# Substitutions in a minibinder against a bacterial acyl-CoA thioesterase

Target, a bacterial acyl-CoA thioesterase: MKFEKQIEVRWADVDQNRHVRHSAYYDYGAHIRIACLDQAGYDADRLGEEGIGPILFHEECSFLKEIKSNDIITINLLKGNLHRDGLKFTLHHELFDQAGKKLAHITVKGAWMDLNRRRLTVPPQALREAFENLDAGEAFSYKK

Starting binder: GEDEEDAFDALASRLAGDDEYRLVREYIYDDDDGDDDYVTIRMTLSRLDSDELIATLEYTEPWDDLFFLLFR

Folding the sequences together gives this model.
């Protein structure tokens, strides 16, 4: 399933040199990941009520081309390596400008946690399937 | 802390306009106790073409809700 969103870069996301702050890139990724869970029937309220949530161990971003204020960008969500029962996951994001030029590549690695017990837990089937149904992506590989 | 992260953000933002690079944020969760829960955040900045390490920063914060890490 193709999962992507357009984001209009806000003035508040940029520093004085017209560069998007690195923290904003990770926030764009988190936004689309949460939208994916919501589409699977798990909004933030439901996750909290059921005491389950994804945690991240690793976030990385490869910066290829700067993003400027007032740019419109497309960000997607792709599956990487997924544990068979869904316990652990790797996901990728690719960011593109309006011309289709790749701007950045994000990789996140995480797991599901029982928030009350603070232990890793196998997610509900709907959440496991939400990630399994994504289009496949790859880790970033730099090419000269 | 916030001051350390802000300084690292400023360094990363300055480099964003000059070269291609990678920023990694790792989260290391303390699983030893129930009194205070802590996460250690390790950030590294490196060049994409050479994998040369430019800077690293590590700090520890208490955390109350793992769900917040999804929202950052």
């Amino acid at each position: 399933m193709k999962f992507e969103k357009q984001i209009e870069v806000r003035w508040a996301d940029v520093d004085q040199n017209r560069h998007v702050r690195h923290s904003a890139y990770y926030d764009y990724g988190a936004h689309i990941r949460i939208a994916c869970l919501d589409q699977a029937g798990y909004d933030a309220d439901r996750l909290g009520e059921e005491g389950i949530g994804p945690i991240l161990f690793h976030e990385e971003c490869s910066f290829l081309k700067e993003i400027k204020s007032n740019d419109i960008i497309t960000i997607n969500l792709l599956k990487g390596n997924l544990h068979r029962d869904g316990l652990k996951f790797t996901l990728h994001h690719e960011l593109f400008d309006q011309a289709g030029k790749k701007l950045a590549h994000i990789t996140v690695k995480g797991a599901w946690m029982d928030l009350n017990r603070r232990r890793l837990t196998v997610p509900p089937q709907a959440l496991r399937e939400a990630f399994e149904n994504l289009d496949a992506g790859e880790a970033f590989s730099y090419k000269k | 802390g916030e001051d350390e992260e802000d300084a690292f953000d400023a360094l990363a933002s300055r480099l964003a306009g000059d070269d291609e690079y990678r920023l990694v944020r790792e989260y290391i969760y303390d699983d030893d106790d129930g009194d205070d829960d802590y996460v250690t955040i390790r950030m590294t900045l490196s060049r994409l073409d050479s994998d040369e390490l430019i800077a690293t920063l590590e700090y520890t914060e208490p955390w109350d809700d793992l769900f917040f890490l999804l929202f950052r």

All structures and binding outcomes described here were computed, and none was measured.

## Trp63 to Tyr

With the starting binder as the reference, Trp63 to Tyr was predicted to be neutral. This loop tryptophan had rested against target Arg118, which the smaller tyrosine only grazed. That contact apparently contributed little, and the reference stayed the same.

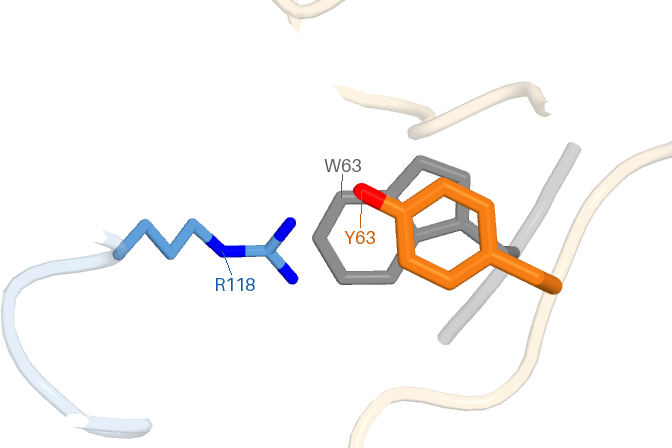
Trp63 to Tyr beside target Arg118, with the old side chain gray, the new one orange and the target blue. Each close-up shows one of several predicted models, with close polar atoms joined by dashes; the text follows the consensus of the predictions, so the two can differ.

## Ala16 to Gln

Changing binder Ala16 to Gln made predicted binding stronger. The loop alanine had made no steady target contact, whereas glutamine lay against target His19 and hydrogen-bonded to the backbone of target Val20. Its longer, amide-tipped side chain probably reached a polar partner that a methyl group could not use. Nearby, binder Ser13 gained a hydrogen bond to target Asn17. This candidate became the reference, carrying Gln16 forward.

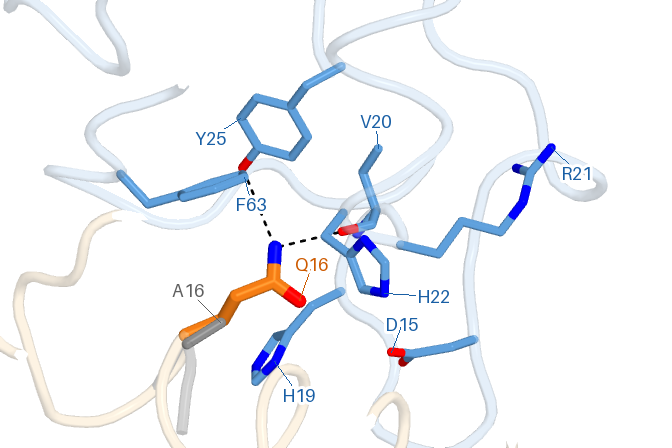
Ala16 to Gln, with target His19, Val20 and their neighbors.

## Leu48 to Trp

Leu48 to Trp, in a binder loop, was predicted to be deleterious and was not kept. Leucine had nestled against target Ser62, Phe140 and Tyr142. Tryptophan retained the aromatic partners but lost Ser62, and binder Glu20 lost its hydrogen bond to target Tyr142. The broad, rigid indole may have fitted this spot poorly.

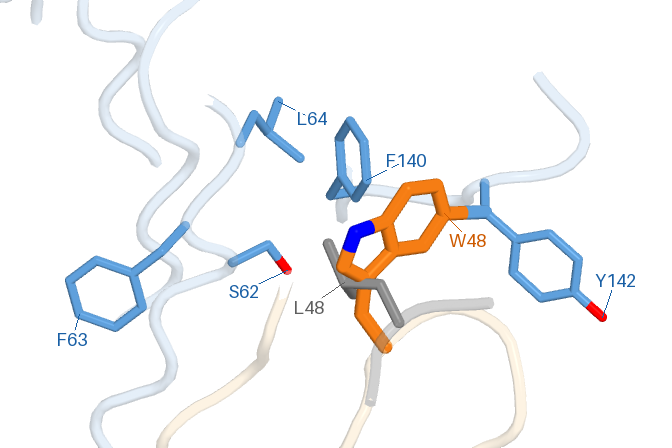
Leu48 to Trp near target Ser62, Phe140 and Tyr142.

## Gly17 to Asp, Glu26 to Tyr and Tyr29 to Met

The candidate combining Gly17 to Asp, Glu26 to Tyr and Tyr29 to Met had far weaker predicted binding and was dropped. On the binder's first strand, Tyr29 had covered target Ile55, Leu56 and Phe57 and hydrogen-bonded to the Leu56 backbone; methionine merely brushed Ile55. The binder's new loop Asp17 hydrogen-bonded to target His19 but brought negative charge near target Glu66, while binder Tyr26 met target His58. Lost ring contacts and charge repulsion were both plausible causes.

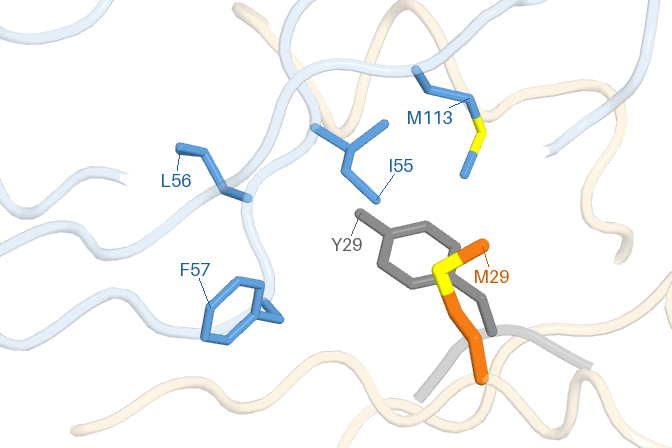
Tyr29 to Met, with target Ile55, Leu56 and Phe57.

## Phe71 to Met

Predicted binding was essentially unchanged by Phe71 to Met, in the binder's second helix. Methionine preserved the contact with target Ile34 and reached target Leu47, while the contacts of binder Leu69 and Leu70 shifted. A flexible hydrophobic side chain seemed to serve as well as a ring. The reference kept Phe71.

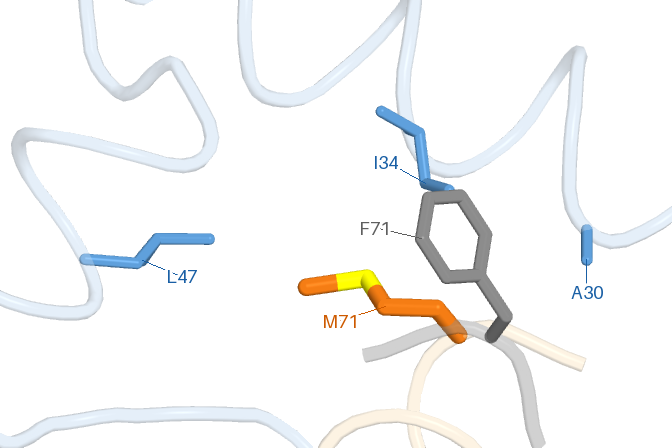
Phe71 to Met among target Ala30, Ile34 and Leu47.

## Glu26 to Tyr

On its own, binder Glu26 to Tyr was predicted to be neutral and was not adopted. Glutamate had only skimmed target Phe57 and His58, and tyrosine settled against His58 without evident benefit. This suggested that the large loss in the earlier combination involved the substitutions at binder position 17, 29 or both.

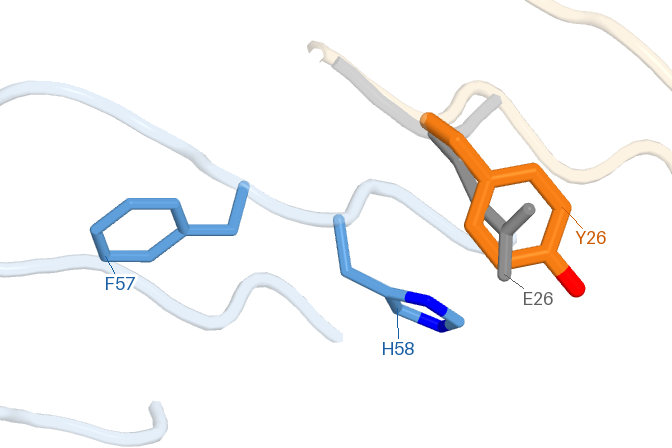
Glu26 to Tyr beside target Phe57 and His58.

## Arg14 to Asn, Arg22 to Val and Phe71 to His

Together, Arg14 to Asn, Arg22 to Val and Phe71 to His weakened predicted binding, so the reference stood. In the binder's strand, Val22 touched target Glu60 and Ser62 but could not replace arginine's salt bridge to Glu60. Binder His71 put a more polar ring against hydrophobic target Ile34, and binder Gln16 lost its bond to target Val20. Any of these might have outweighed the new hydrogen bond from Asn14, in the binder's first helix, to target Asn17.

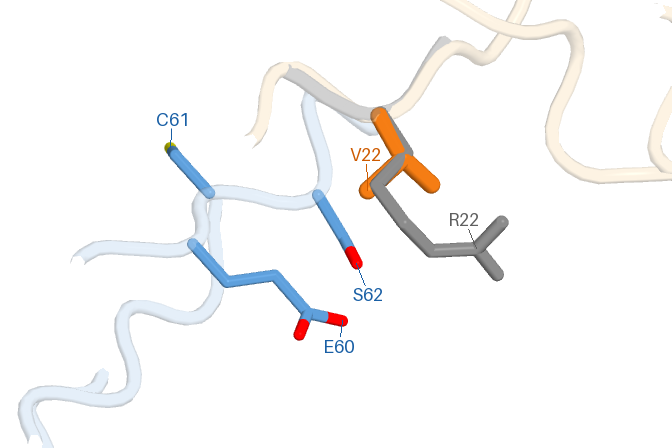
Arg22 to Val, with target Glu60, Cys61 and Ser62.

## Gly17 to Arg, Tyr27 to Val and Asp49 to Gln

Gly17 to Arg, Tyr27 to Val and Asp49 to Gln were jointly predicted to be deleterious and were discarded. Binder Val27 maintained backbone pairing with target Phe57 but lost tyrosine's packing against target Leu56, Phe57 and Glu59, along with its hydrogen bond to Glu59. In the binder's loops, Gln49 let go of target Tyr142 and Arg17 leaned on target His19. The missing tyrosine ring was a plausible cause, though it was not tested alone.

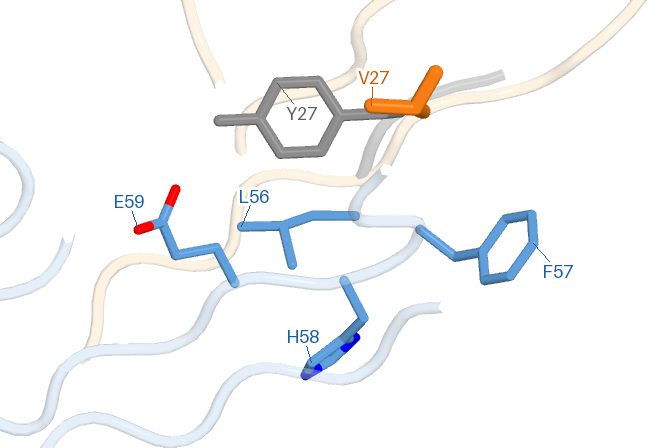
Tyr27 to Val alongside target Leu56, Phe57 and Glu59.

## Ser13 to Ala

Ser13 to Ala, in the binder's first helix, left predicted binding about the same. Removing the hydroxyl eliminated hydrogen bonds to target Asp15 and Asn17. Such bonds compete with water, which may explain why they seemed dispensable. The reference retained serine.

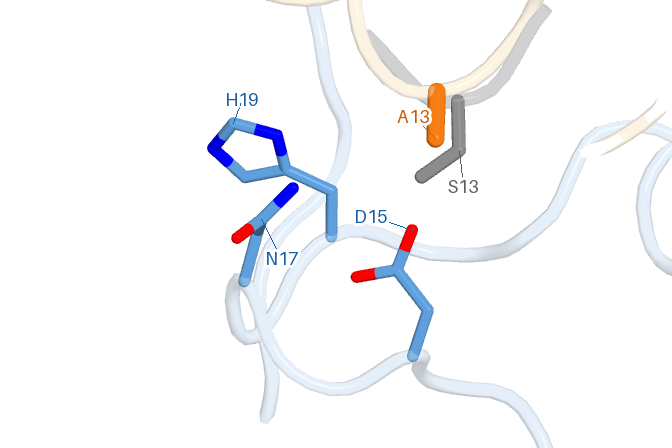
Ser13 to Ala near target Asp15, Asn17 and His19.

## Gln16 to Ser, Glu20 to Tyr and Arg72 to Tyr

Predicted binding was weaker with the loop substitutions Gln16 to Ser, Glu20 to Tyr and Arg72 to Tyr. Binder Ser16 hydrogen-bonded to target His19 but lacked glutamine's bond to target Val20. Binder Tyr20 lay against target Leu64 and Tyr142 without the former hydrogen bond to Tyr142, and binder Tyr72 gave up a salt bridge to target Asp27. The lost polar links may each have contributed. None of the substitutions was kept.

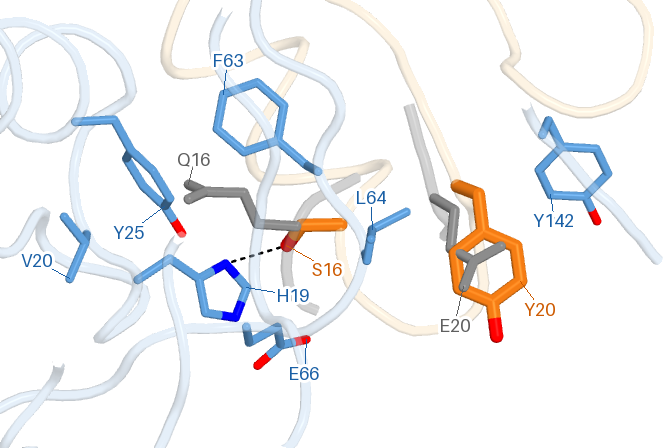
Gln16 to Ser and Glu20 to Tyr, with target His19, Val20, Leu64 and Tyr142.

## Gln16 to Met, Glu26 to Trp and Arg72 to Glu

Combining Gln16 to Met, Glu26 to Trp and Arg72 to Glu was predicted to be deleterious, leaving the reference in place. Binder Met16 contacted target His19 and Phe63 but had no side-chain amide to bond with target Val20. Binder Glu72 exchanged the salt bridge to target Asp27 for a position near the like-charged target Glu59. Added packing, including binder Trp26 against target His58, apparently did not compensate.

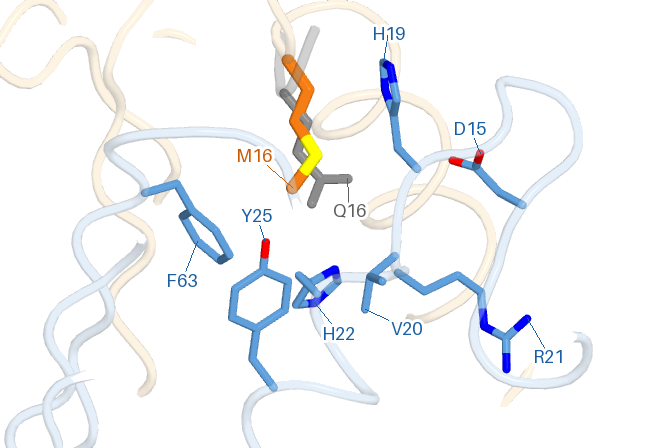
Gln16 to Met near target His19, Val20 and Phe63.

## Arg25 to His, Glu26 to Trp and Arg72 to Ile

The candidate with Arg25 to His, Glu26 to Trp and Arg72 to Ile was predicted to bind more weakly and was set aside. Binder His25 preserved the contact with target Tyr26 and backbone pairing with target Glu59, while binder Trp26 met target His58. Binder Ile72 lost the salt bridge to target Asp27 but engaged target Arg33, Ile34 and Pro54. The contacts gave no clear explanation, although removing arginines near acidic target residues may have mattered.

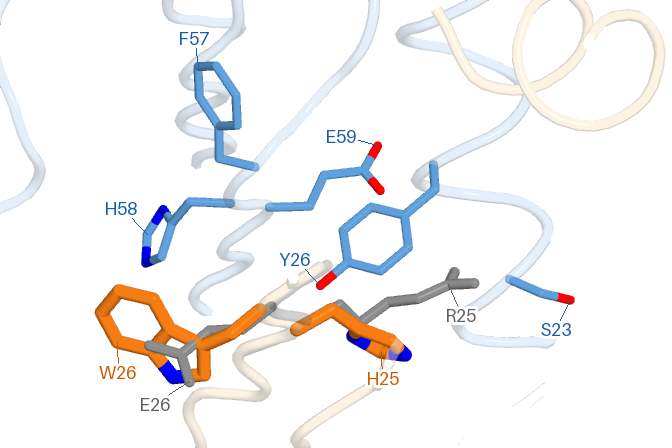
Arg25 to His and Glu26 to Trp, with target Tyr26, His58 and Glu59.

## Leu69 to Glu

Leu69 to Glu, in the binder's second helix, made no appreciable difference to predicted binding. Leucine had touched target Ile55 and Leu115, whereas glutamate found no lasting partner. Those contacts were perhaps minor, or were offset as binder Phe67 reached target Leu115 and binder Asp64 formed a salt bridge with target Arg118. Leu69 stayed in the reference.

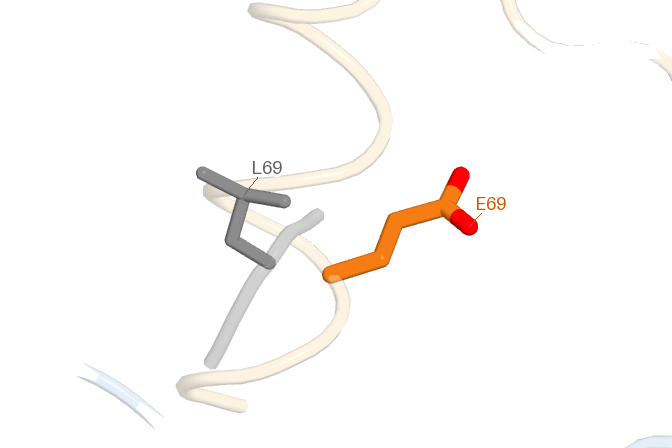
Leu69 to Glu, with the old binder overlaid on the new pose and no target residue near enough to draw.

## Arg22 to Glu, Glu26 to Lys and Leu69 to Phe

Arg22 to Glu, Glu26 to Lys and Leu69 to Phe gave weaker predicted binding and were not carried forward. Binder Glu22 placed a negative charge beside target Glu60, where arginine had formed a salt bridge. Binder Lys26 remained at the margin, and binder Phe69 added target Pro54 to leucine's contacts. Charge reversal at position 22 was the likeliest cause, consistent with the Val22 candidate, but neither isolated that position.

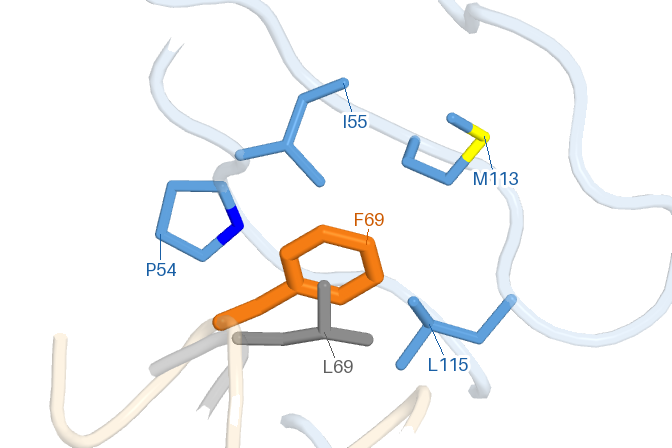
Leu69 to Phe among target Pro54, Ile55 and Leu115.

## Leu48 to Gly

Reducing binder Leu48 to Gly was predicted to be deleterious, so leucine remained. Glycine lost target Ser62 and Phe140 and scarcely reached target Tyr142, whose hydrogen bond with binder Glu20 also disappeared. Since tryptophan had fared poorly too, this site seemed to favor a medium-sized hydrophobic side chain.

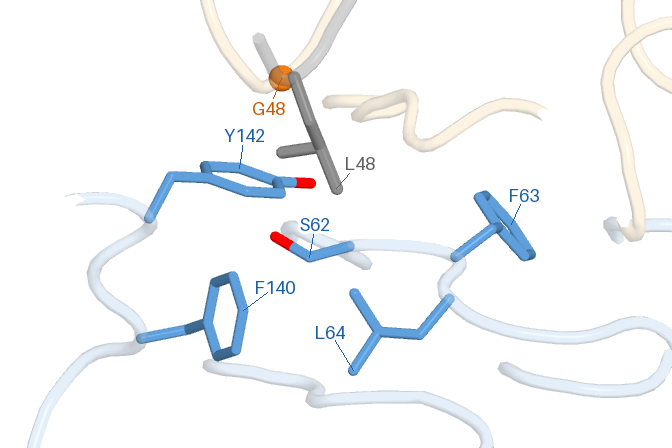
Leu48 to Gly beside target Ser62, Phe140 and Tyr142.

## Tyr21 to Phe, Leu23 to Val and Trp63 to Tyr

Tyr21 to Phe, Leu23 to Val and Trp63 to Tyr were together predicted to be beneficial, and all three entered the reference. Binder Phe21 preserved both packing and backbone pairing with target Phe63. Binder Val23 still engaged target Tyr26 and Cys61 but traded target His22 for Phe63, while binder Phe8 picked up His22. Binder Tyr63 hardly reached target Arg118 and had been neutral alone, which pointed to the strand substitutions without separating them. Valine's preference for strands may have helped.

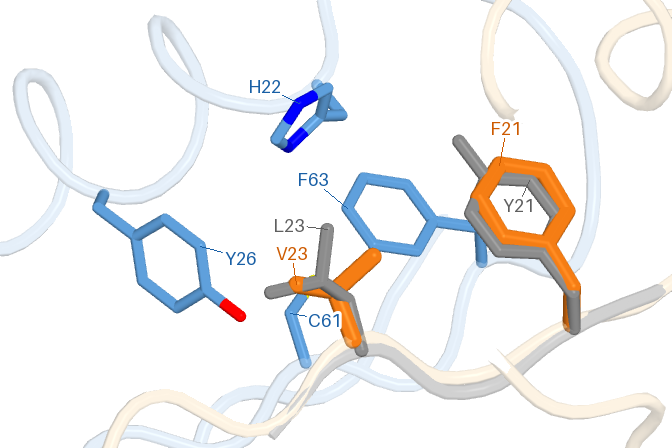
Leu23 to Val and Tyr21 to Phe, with target His22, Tyr26, Cys61 and Phe63.

## Tyr29 to Trp

Against the new reference, binder Tyr29 to Trp was predicted to be neutral and was not adopted. Like tyrosine, tryptophan covered target Ile55 and Phe57 and hydrogen-bonded to the backbone of target Leu56. Both offer an aromatic ring and a hydrogen-bond donor, which methionine lacks, and this probably made them interchangeable.

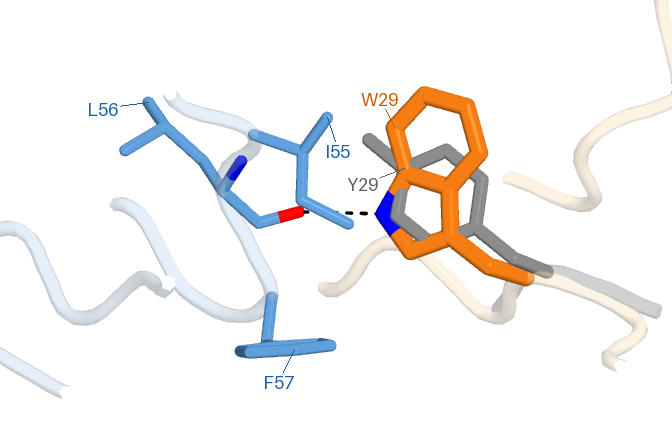
Tyr29 to Trp alongside target Ile55, Leu56 and Phe57.

## Tyr29 to Trp, Phe67 to Leu and Leu70 to Phe

Predicted binding stayed about level with Tyr29 to Trp, Phe67 to Leu and Leu70 to Phe. Binder Trp29 again reproduced tyrosine's contacts. In the binder's second helix, position 67 had no stable target partner before or after, and Phe70 retained target Pro54 while swapping target Gly53 for Ile34. One nonpolar arrangement seemingly replaced another, and the reference was unchanged.

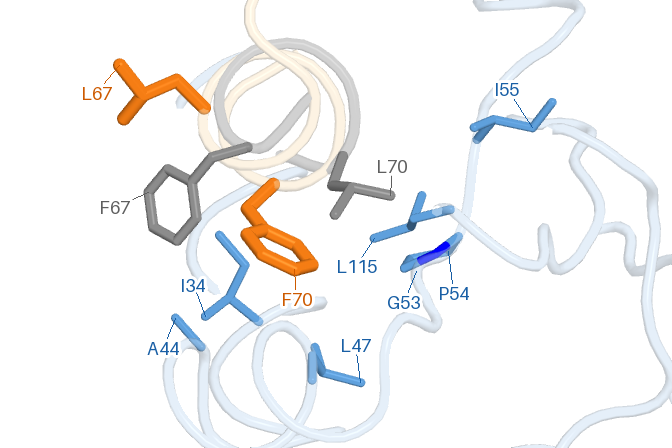
Leu70 to Phe and Phe67 to Leu, with target Ile34, Gly53, Pro54 and their neighbors.

## The final design and what the target wants

The best design carried Ala16 to Gln, Tyr21 to Phe, Leu23 to Val and Trp63 to Tyr. Its predicted binding was stronger than that of the starting binder, and its interface was modelled with confidence.

Final binder: GEDEEDAFDALASRLQGDDEFRVVREYIYDDDDGDDDYVTIRMTLSRLDSDELIATLEYTEPYDDLFFLLFR

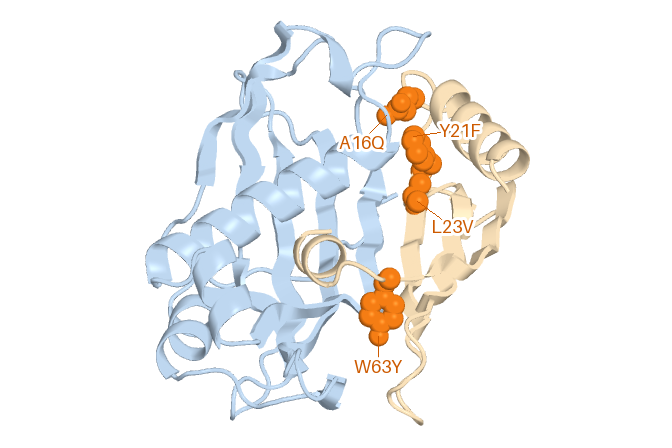
The final complex, with the target pale blue, the binder pale orange and the side chains that differ from the start as orange spheres.

The predictions favored a binder strand whose positions 21, 23, 25 and 27 paired with the backbone of target Phe63, Cys61, Glu59 and Phe57. Along it, the best design combined Phe21 and Val23, with Arg22 facing target Glu60 and tyrosines at 27 and 29; tryptophan served equally at 29. Support for these strand preferences came mostly from combined substitutions.

In the binder's loops, single substitutions gave clearer guidance: glutamine at 16, able to reach the backbone of target Val20, and leucine at 48, sized to fit against target Ser62, Phe140 and Tyr142. Binder positions 13, 26, 63, 69 and 71 tolerated the single substitutions tried.

The predictions argued against a very large or absent side chain at binder position 48. Less directly, they disfavored removing the rings at 27 and 29, or placing acidic residues at 17, 22 and 72, close to target Glu66, Glu60 and Glu59, respectively.